An exposed isoleucine near the start of the first helix, set between a lysine and a glutamate, is the landmark of this site: a greasy patch on a surface otherwise crowded with charge. The target is a replicative helicase loader/inhibitor from Priestia, and the chain considered here may be only one domain of it. The binder is a nanobody of 120 residues. What follows, structures and outcomes alike, is computed by structure prediction; none of it is measured.

Target sequence: MKKIEVIDLLDHLSRIYLGRFKPDERTLDAWYFHLASEKKDEIFNNLKAYVAINKFPPVVSDLLSNQSNLRYFDFDKNFSSGGLDNESKD

Starting nanobody sequence: EVQLVESGGGLVQPGGSLRLSCTTSTSLFSLISVGWYRQAPGKQRELVASISRGGSTDYADSMKGRFTISRDNARNTVFLEMNNLTTEDTAVYYCNAGTDYSDDDSVGYWGQGTQVTVSS

Predicted starting complex, target first:
Amino acid sequence: MKKIEVIDLLDHLSRIYLGRFKPDERTLDAWYFHLASEKKDEIFNNLKAYVAINKFPPVVSDLLSNQSNLRYFDFDKNFSSGGLDNESKD
Amino acid sequence: EVQLVESGGGLVQPGGSLRLSCTTSTSLFSLISVGWYRQAPGKQRELVASISRGGSTDYADSMKGRFTISRDNARNTVFLEMNNLTTEDTAVYYCNAGTDYSDDDSVGYWGQGTQVTVSS
């Protein structure tokens, strides 16, 4: 990711979490250190998934590409029409 | 995403002056650098001047002494003062929100541009 794209990410988080996420220059430098080698689209997709279910701001590791738990949830939801959505008890 | 709006362009006579403004929408304006670029018809877009988040300025050699870049963090705005304009300064002027204009990774988001026309 470019550093300006990390600024965009941090600005987005500050708008979503309203005062609970207040990035400064040190935040930018630390996040850029970890995100520079990552692909923008992957990080923003992970952000979208994270903010949909979490009340608290992420740490940088919550947005990294190795979020395999989300793939498990998607697989279970894809099967739920025939399984555990509890309609099978009907 | 960071949005930028340029203003202050127009028609001016040779030897005249204009002041361009670039206003940003980000709450993190203090973390960005801004560059003014220009593009004349049939030419590549070129960096005119830049100002870092800390206020350090840099100018293309051909603009030194005629152009002044400044920033007002309270208004989320960057200005480009252009003096002693010539017909060669006729171009669309764009502001860019980036981080470090000595590095290709720092070029970021573009405004729509404002037309500057220098003609008698």

Residues are numbered sequentially along each chain, so the nanobody numbers do not follow an antibody scheme. The landmark is I4 of the target. Around it lie K2, K3, E5, I7, D8, L10 and D11, with P23, D24, E25 and L28 forming a second edge. In the starting model, the binder's CDR1 supplies L28, against I7, L10, D11 and P23; I32, against I4 and I7; and L31, against D24 and E25. T26 and S27 hydrogen-bond to D11. R53 in CDR2 forms a salt bridge with E25, while in CDR3 T99 rests on K3 and I4, and Y109 touches I4 and D8 and hydrogen-bonds to D8. Each design below modifies the current lead, and replaces it only if it is predicted to bind better.

The first design combines T26K/G98D/V107D. In the starting binder, T26 hydrogen-bonds to the target's D11, G98 sits at the margin of I4, and V107 only grazes K2. When T26K/G98D/V107D is applied, contact with the target should weaken, and the starting binder remains the current lead. The model gives no trustworthy placement for the three new side chains. Placing a charged aspartate at 98, near the greasy I4, may contribute, but the three substitutions cannot be separated.

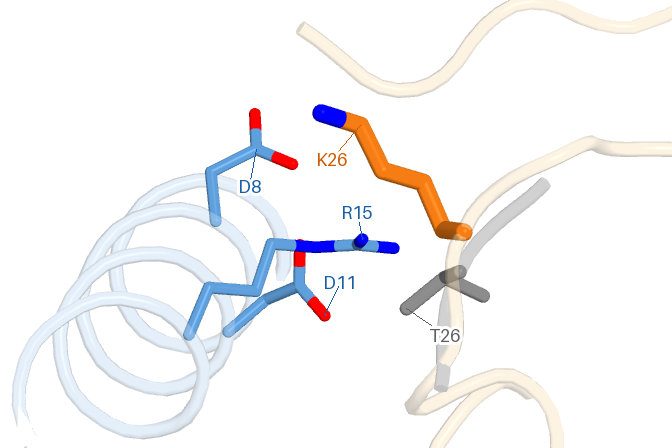
T26K, with the old side chain in gray, the new one in orange and the target's D8, D11 and R15 in blue. Throughout, dashed lines are the polar contacts of just the one model drawn; the text goes by what most predictions agree on, which may be fewer bonds.

The next design carries S27G alone. S27, in CDR1, makes two kinds of hydrogen bond to the target's D11, one through its backbone and one through its side chain. Binding to the target after S27G is predicted to be unchanged, tentatively, and the current lead stays as it is. G27 keeps the backbone hydrogen bond and, having no side chain, gives up the other. The side-chain bond is probably not essential, perhaps because D11 has other partners.

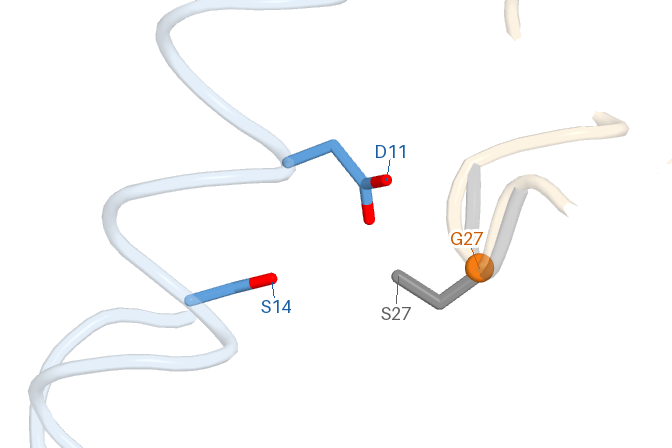
S27G beside the target's D11 and S14.

G98N/Y101S/D105S changes three CDR3 positions at once. G98 lies at the margin of the target's I4, Y101 has no lasting contact with the target, and D105 lightly touches K2. G98N/Y101S/D105S, applied to this binder, yields a predicted equivalent of the current lead, which is kept. N98 remains at the edge of I4, while S101 and S105 make no lasting contact; nearby, the unchanged V107 now rests against K2. The likely reason for the small effect is that none of the three original residues contributes much contact.

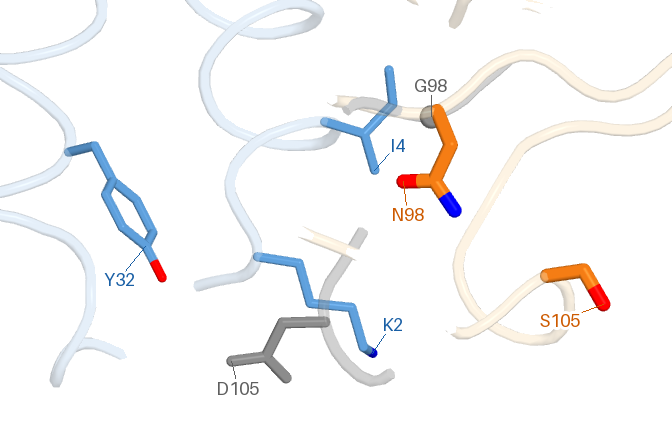
G98N and D105S near the target's K2, I4 and Y32.

L31K/R53H/G108Y alters all three CDRs. L31 lies against the target's D24 and E25, R53 pairs with E25 while sitting near the like-charged K3, and G108 just reaches I4. Binding of this binder to the target, given L31K/R53H/G108Y, is expected to stay level, so the current lead does not change. The whole pose shifts. K31 now touches E25 and L28, whereas H53 and Y108 find no lasting contact. The hydrogen bonds from S25 to R15 and from S27 to D11 disappear, while V2 meets D8, L28 reaches D24 and S30 hydrogen-bonds to E25. The level result seems to be a balance of losses and gains, with lysine's positive charge suiting the acidic edge.

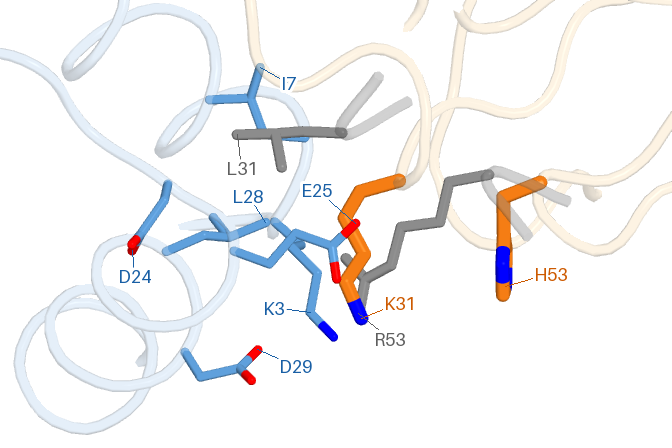
L31K and R53H among the target's K3, I7, D24, E25, L28 and D29.

R53L/T99P returns to position 53 and adds a change in CDR3. R53 holds its salt bridge with the target's E25, and T99 sits against K3 and I4. R53L/T99P, compared with the current lead, is predicted to reduce affinity for the target, and the lead is retained. Neither new side chain is placed with confidence. Leucine is uncharged and cannot replace the salt bridge to E25, which may account for part of the loss; the share due to T99P is unknown.

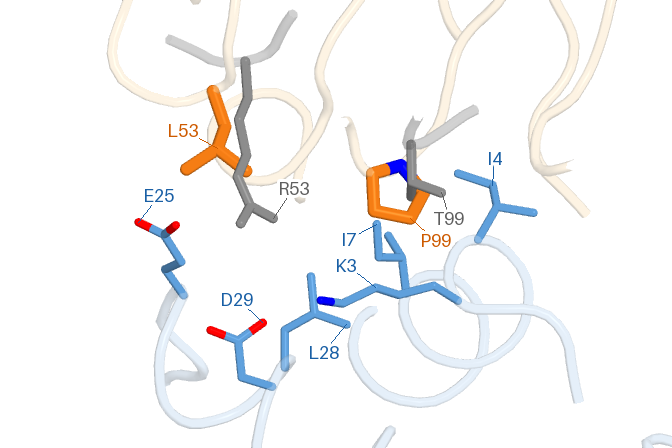
T99P and R53L with the target's K3, I4, I7, E25, L28 and D29.

L31W is tested by itself. L31, in CDR1, touches D24 and E25 at the target's second edge. When L31W is applied, contact with the target should strengthen, and the substitution is carried forward in a new current lead. W31 keeps D24 and E25 and extends to I7, P23 and L28. Elsewhere V2 meets D8, V107 gains a backbone hydrogen bond to K2, and Y109 reaches E5; L28 leaves P23, and R53 keeps only its salt bridge with E25. The large aromatic side chain probably helps by covering more of the greasy surface than leucine can.

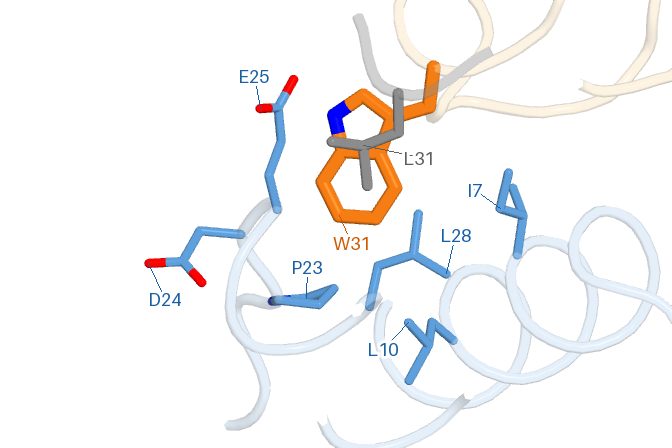
L31W against the target's I7, L10, P23, D24, E25 and L28.

R53W/G98I is built on the W31 lead. R53 forms the salt bridge with the target's E25, and G98 sits at the fringe of I4. Binding to the target after R53W/G98I is predicted to be greatly reduced, tentatively, and the W31 lead stands. No reliable position emerges for either new residue. Tryptophan, although large, carries no charge to pair with E25, a plausible part of the loss; the effect of I98 cannot be told apart from it.

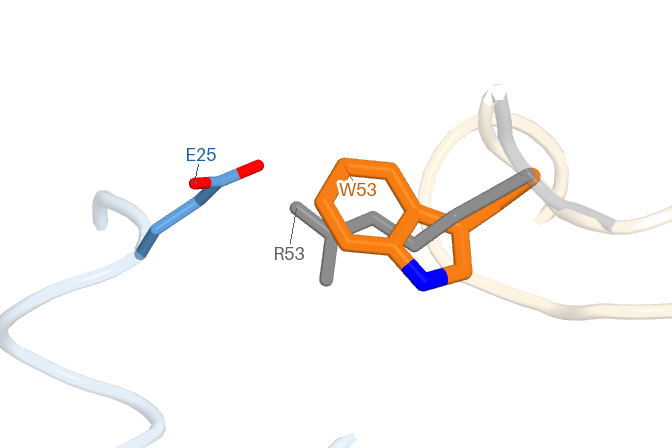
R53W, laid onto the earlier design's pose, beside the target's E25.

T99Y/D105E changes two CDR3 positions. T99 rests on the target's K3 and I4, and D105 has a slight contact with K2. T99Y/D105E, applied to this binder, yields a predicted equivalent of the current lead, which is not replaced. Y99 still touches K3 but exchanges I4 for I7 and L28, and E105 retains the slight contact with K2. The larger aromatic ring appears to trade one greasy neighbor for others, while glutamate preserves the negative charge at 105.

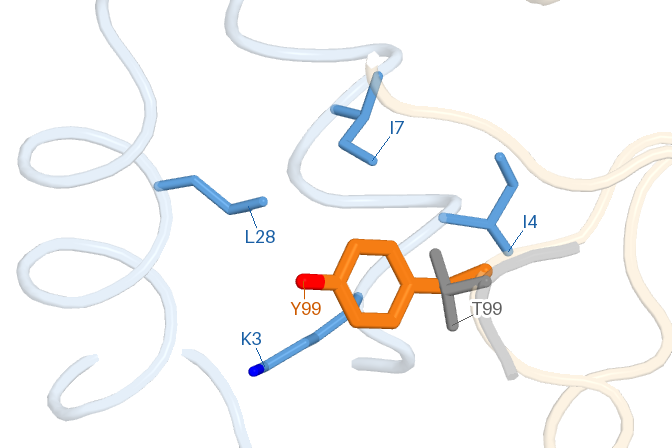
T99Y near the target's K3, I4, I7 and L28.

L28R/I32Y/Y109D alters three main contact residues together. L28 sits among the target's I7, L10 and D11; I32 lies on I4 and I7; and Y109 touches I4, E5 and D8, with a hydrogen bond to D8. Binding of this binder to the target, given L28R/I32Y/Y109D, is expected to drop sharply, leaving the current lead in place. The model cannot settle the new side chains. Aspartate at 109 would bring negative charge toward the acidic E5 and D8, a likely handicap, though the contributions of R28 and Y32 remain unresolved.

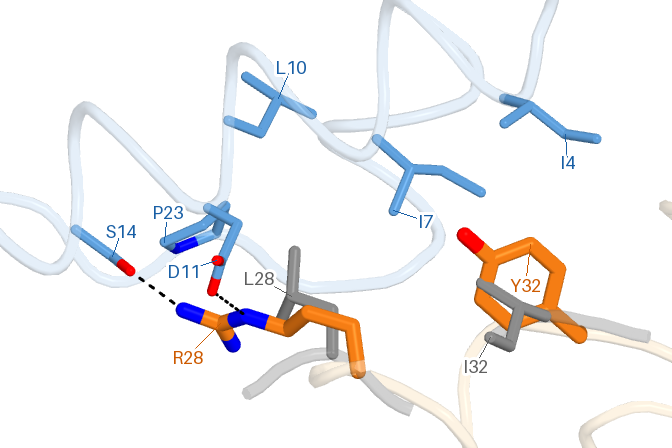
L28R and I32Y with the target's I4, I7, L10, D11, S14 and P23.

A97P/G98F/D105V modifies CDR3 again. A97 and G98 both sit at the edge of the target's I4, and D105 only skims K2. A97P/G98F/D105V, compared with the current lead, is predicted to enhance affinity for the target, and all three substitutions join W31 in the new lead. P97 now lies firmly against I4, F98 has no lasting contact and V105 still skims K2. At the binder's N-terminus, E1 moves its backbone hydrogen bond from D8 to D11, while V2 reaches I7 and gains a backbone hydrogen bond to D8. S27 loses its side-chain bond to D11 and V107 its backbone bond to K2. Proline's larger greasy surface at I4 is a plausible contributor, but no single substitution can be credited.

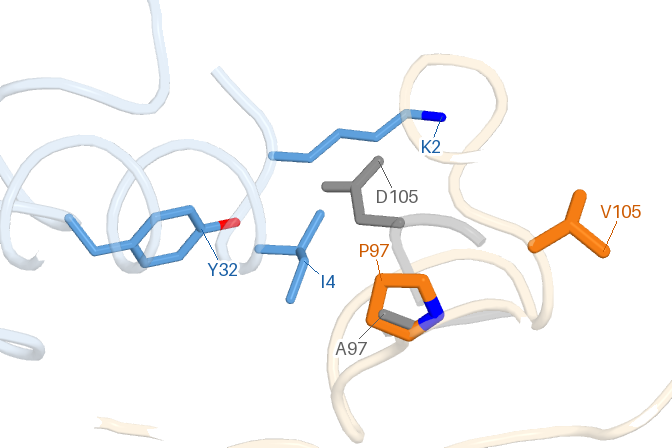
A97P and D105V near the target's K2, I4 and Y32.

Y109R is examined alone on this lead. Y109 rests on the target's I4, E5 and D8 and hydrogen-bonds to D8. When Y109R is applied, contact with the target should weaken, so tyrosine is retained in the current lead. R109 still touches I4 and forms a salt bridge with D8, but its contact with E5 is gone. D103 pairs with K2 and D104 reaches I4, while E1, V2 and P97 lose contacts with D11, I7 and I4 respectively. The new charge pairing evidently does not make up for the tyrosine, whose aromatic ring arginine lacks.

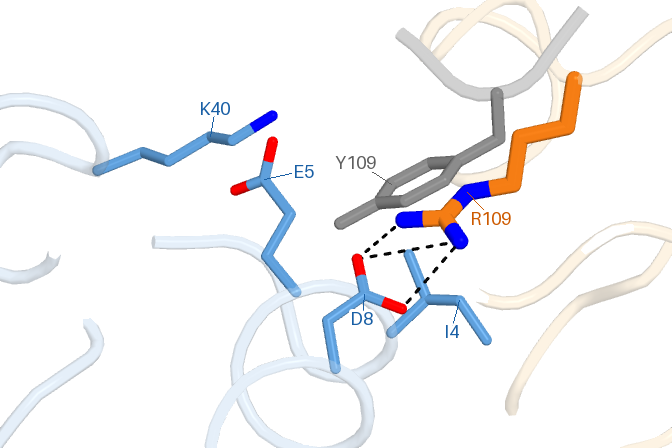
Y109R beside the target's I4, E5, D8 and K40.

L28V is a small, single substitution in CDR1. L28 nestles among the target's I7, L10 and D11. Binding to the target after L28V is predicted to be greatly reduced, tentatively, and the current lead keeps its leucine. V28 has no dependable placement. Valine is one carbon smaller and may fill the greasy site less well, but contacts alone do not explain so large a fall.

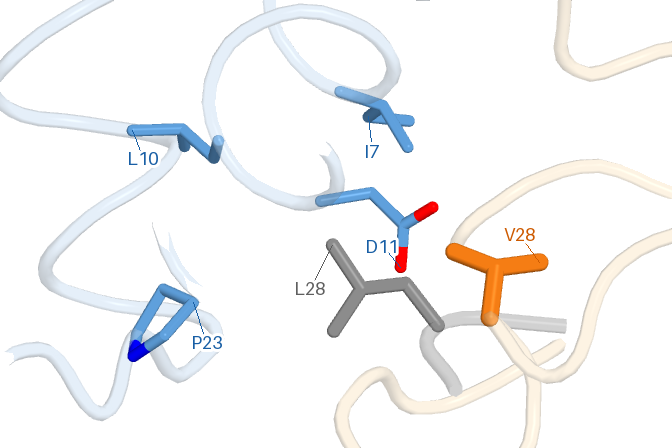
L28V with the target's I7, L10, D11 and P23.

L28I/I32L/Y109I replaces the same three residues as an earlier combination, this time with uncharged side chains throughout. L28 touches I7, L10 and D11 of the target, I32 touches I4 and I7, and Y109 combines contact with I4, E5 and D8 with a hydrogen bond to D8. L28I/I32L/Y109I, applied to this binder, yields a much looser predicted binder of the target, and the current lead persists. The new side chains cannot be placed reliably. Isoleucine at 109 has no polar group with which to hydrogen-bond to D8, one likely cost among three inseparable changes.

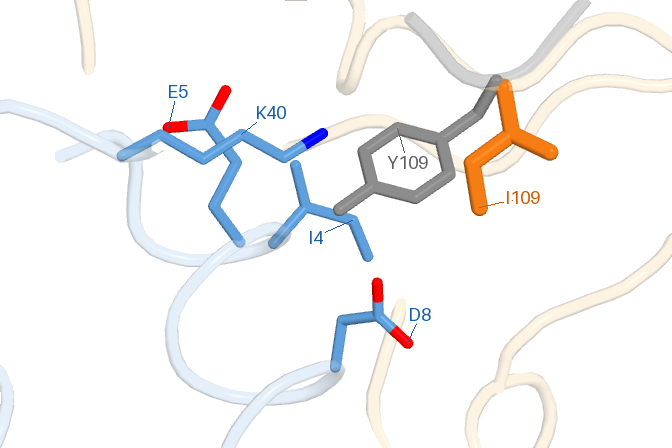
Y109I, laid onto the earlier design's pose, with the target's I4, E5, D8 and K40.

T99A/G108D pairs a trimmed side chain with a new charge. T99 lies on the target's K3 and I4, and G108 has no lasting contact. Binding of this binder to the target, given T99A/G108D, is expected to rise, and both substitutions enter the new current lead. A99 keeps K3 and I4. D108 forms a salt bridge with K40, although the like-charged E5 and D41 are also close. D103 now touches K2 and hydrogen-bonds through its side chain to the backbone of K3; V105 gains a backbone hydrogen bond to K2, and V2 loses its own to D8. The opposite charges of D108 and K40 offer a likely reason, but the two substitutions are not tested apart.

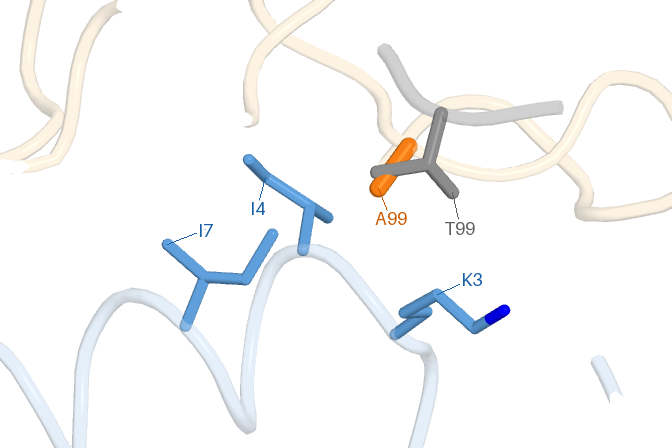
T99A near the target's K3, I4 and I7.

W31M/V105I changes two residues of this lead. W31 spans I7, P23, D24, E25 and L28 of the target, and V105 hydrogen-bonds to K2 through its backbone. W31M/V105I, compared with the current lead, is predicted to reduce affinity for the target, and both original residues stay. M31 retains only D24 and E25, and I105 merely brushes K2. L28 touches P23, D100 pairs with K3 and D104 meets K2, but I32 and A99 lose I4, and R53 loses its salt bridge with E25. Methionine is smaller than tryptophan and not aromatic, which fits the narrower contact at 31; the part played by I105 is uncertain.

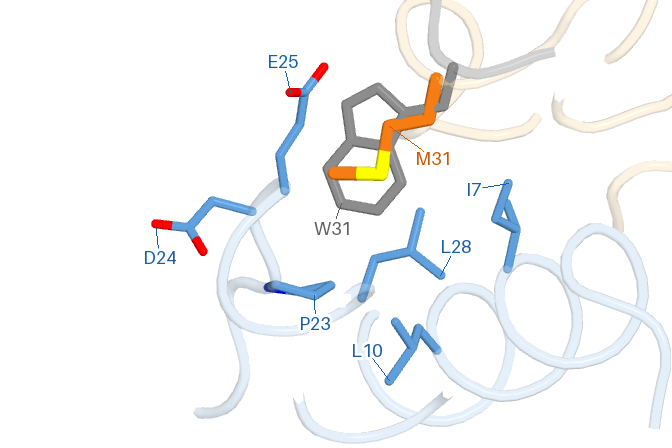
W31M against the target's I7, L10, P23, D24, E25 and L28.

I32P/P97A/D100P introduces two prolines and restores the starting alanine at 97. I32 rests on the target's I4 and I7, P97 on I4, and D100 is marginally in touch with K3 and Y32. When I32P/P97A/D100P is applied, contact with the target should weaken greatly, and the current lead is unaltered. No new contacts can be read with confidence. Proline and alanine are smaller than the residues they replace at 32 and 97, so less greasy surface near I4 is a plausible factor, shared with the change at 100.

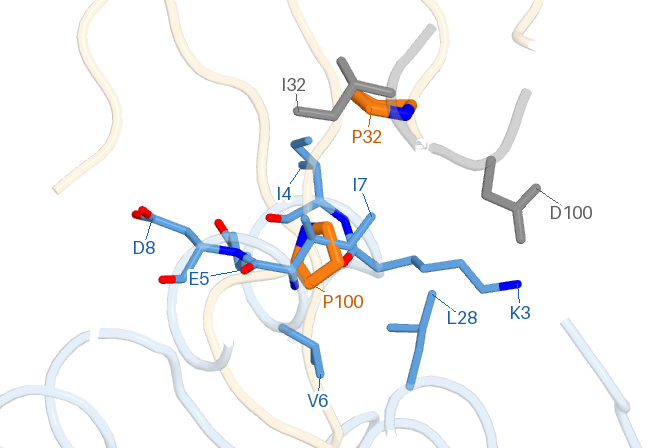
I32P and D100P, laid onto the earlier design's pose, among the target's K3, I4, E5, V6, I7, D8 and L28.

L28P revisits CDR1 with one substitution. L28 sits against the target's I7, L10 and D11. Binding to the target after L28P is predicted to be greatly reduced, tentatively, and leucine remains in the current lead. The model offers no firm position for P28. Proline's side chain is smaller than leucine's and probably covers less of I7 and L10.

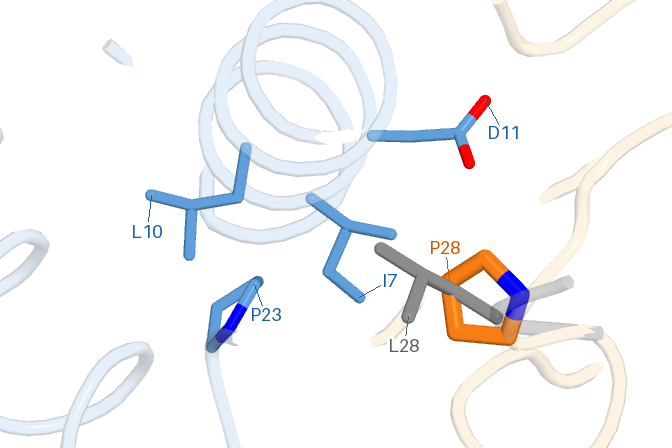
L28P with the target's I7, L10, D11 and P23.

F98T/D103E/Y109R combines three CDR3 changes. F98 is only loosely near the target's I4; D103 touches K2 and hydrogen-bonds to the backbone of K3; Y109 touches I4, E5 and D8 and hydrogen-bonds to D8. F98T/D103E/Y109R, applied to this binder, yields a much looser predicted binder of the target, so none of the three is kept. Their new contacts remain unresolved. Losing the aromatic ring at 109 is a likely contributor, since Y109R alone is also predicted to weaken an earlier lead, but the effects of T98 and E103 are not isolated.

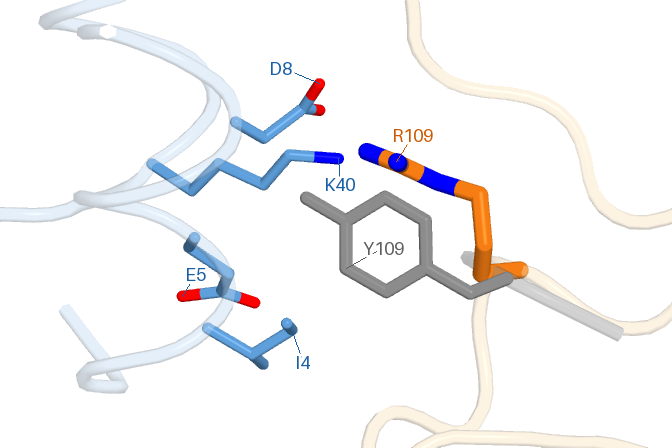
Y109R, laid onto the earlier design's pose, with the target's I4, E5, D8 and K40.

D104E lengthens one acidic side chain. D104 makes slight contact with the target's K2. Binding of this binder to the target, given D104E, is expected to stay level, and the current lead keeps aspartate. E104 touches K2 just as lightly. The negative charge is preserved at a position with little contact, which probably explains the small effect.

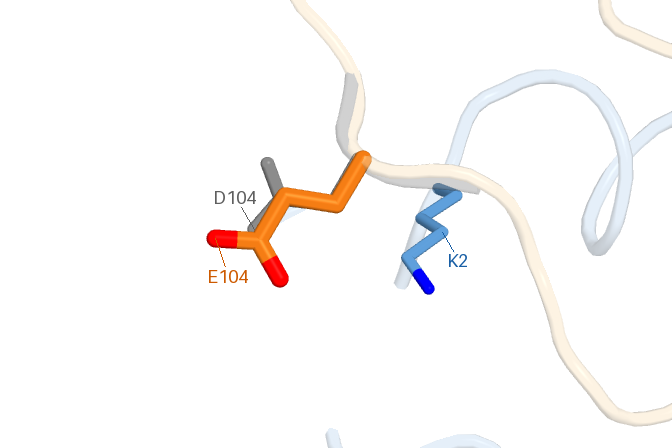
D104E beside the target's K2.

The best design overall is therefore the lead that carries L31W/A97P/G98F/T99A/D105V/G108D relative to the starting nanobody. It is predicted to bind far better than that starting point, with an interface modelled confidently.

Best nanobody sequence: EVQLVESGGGLVQPGGSLRLSCTTSTSLFSWISVGWYRQAPGKQRELVASISRGGSTDYADSMKGRFTISRDNARNTVFLEMNNLTTEDTAVYYCNPFADYSDDVSVDYWGQGTQVTVSS

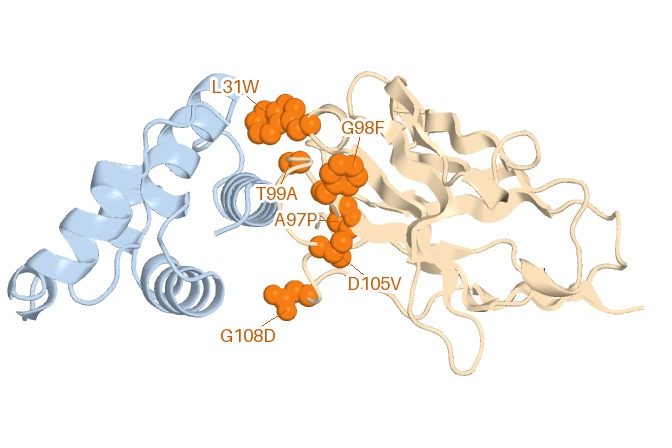
The whole complex, with the target in pale blue, the binder in pale orange and the side chains that differ from the start as orange spheres.

The predictions favor a binder that covers the target's I4, I7 and L10 with greasy side chains and meets the surrounding charges selectively. Position 28 calls for leucine: valine and proline each bring a large predicted loss alone, and arginine and isoleucine appear only in failing combinations. Position 31 favors tryptophan, which reaches from I7 to the P23–L28 edge; its gain over leucine is isolated, while the case against methionine is shared with V105I. Position 109 favors tyrosine, which joins an aromatic surface to a hydrogen bond with D8. Arginine is predicted to be worse there even with a salt bridge to D8, and aspartate and isoleucine fare badly in combinations.

Other preferences are less certain. Isoleucine at 32 suits I4 and I7, but its replacements are tested only alongside other changes. Arginine at 53 can pair with E25; leucine and tryptophan accompany losses, yet histidine is tolerated in a combination that shifts the pose. Proline at 97, a small alanine at 99 and aspartate at 108, facing K40, all belong to improved combinations, without proof of their separate value. The side chains at 27 and 104 seem to leave room for change. Above all, the predictions advise against trimming or reshaping L28, giving up the aromatic ring at 109, or assuming that a new salt bridge will repay the loss of a well-fitted greasy contact.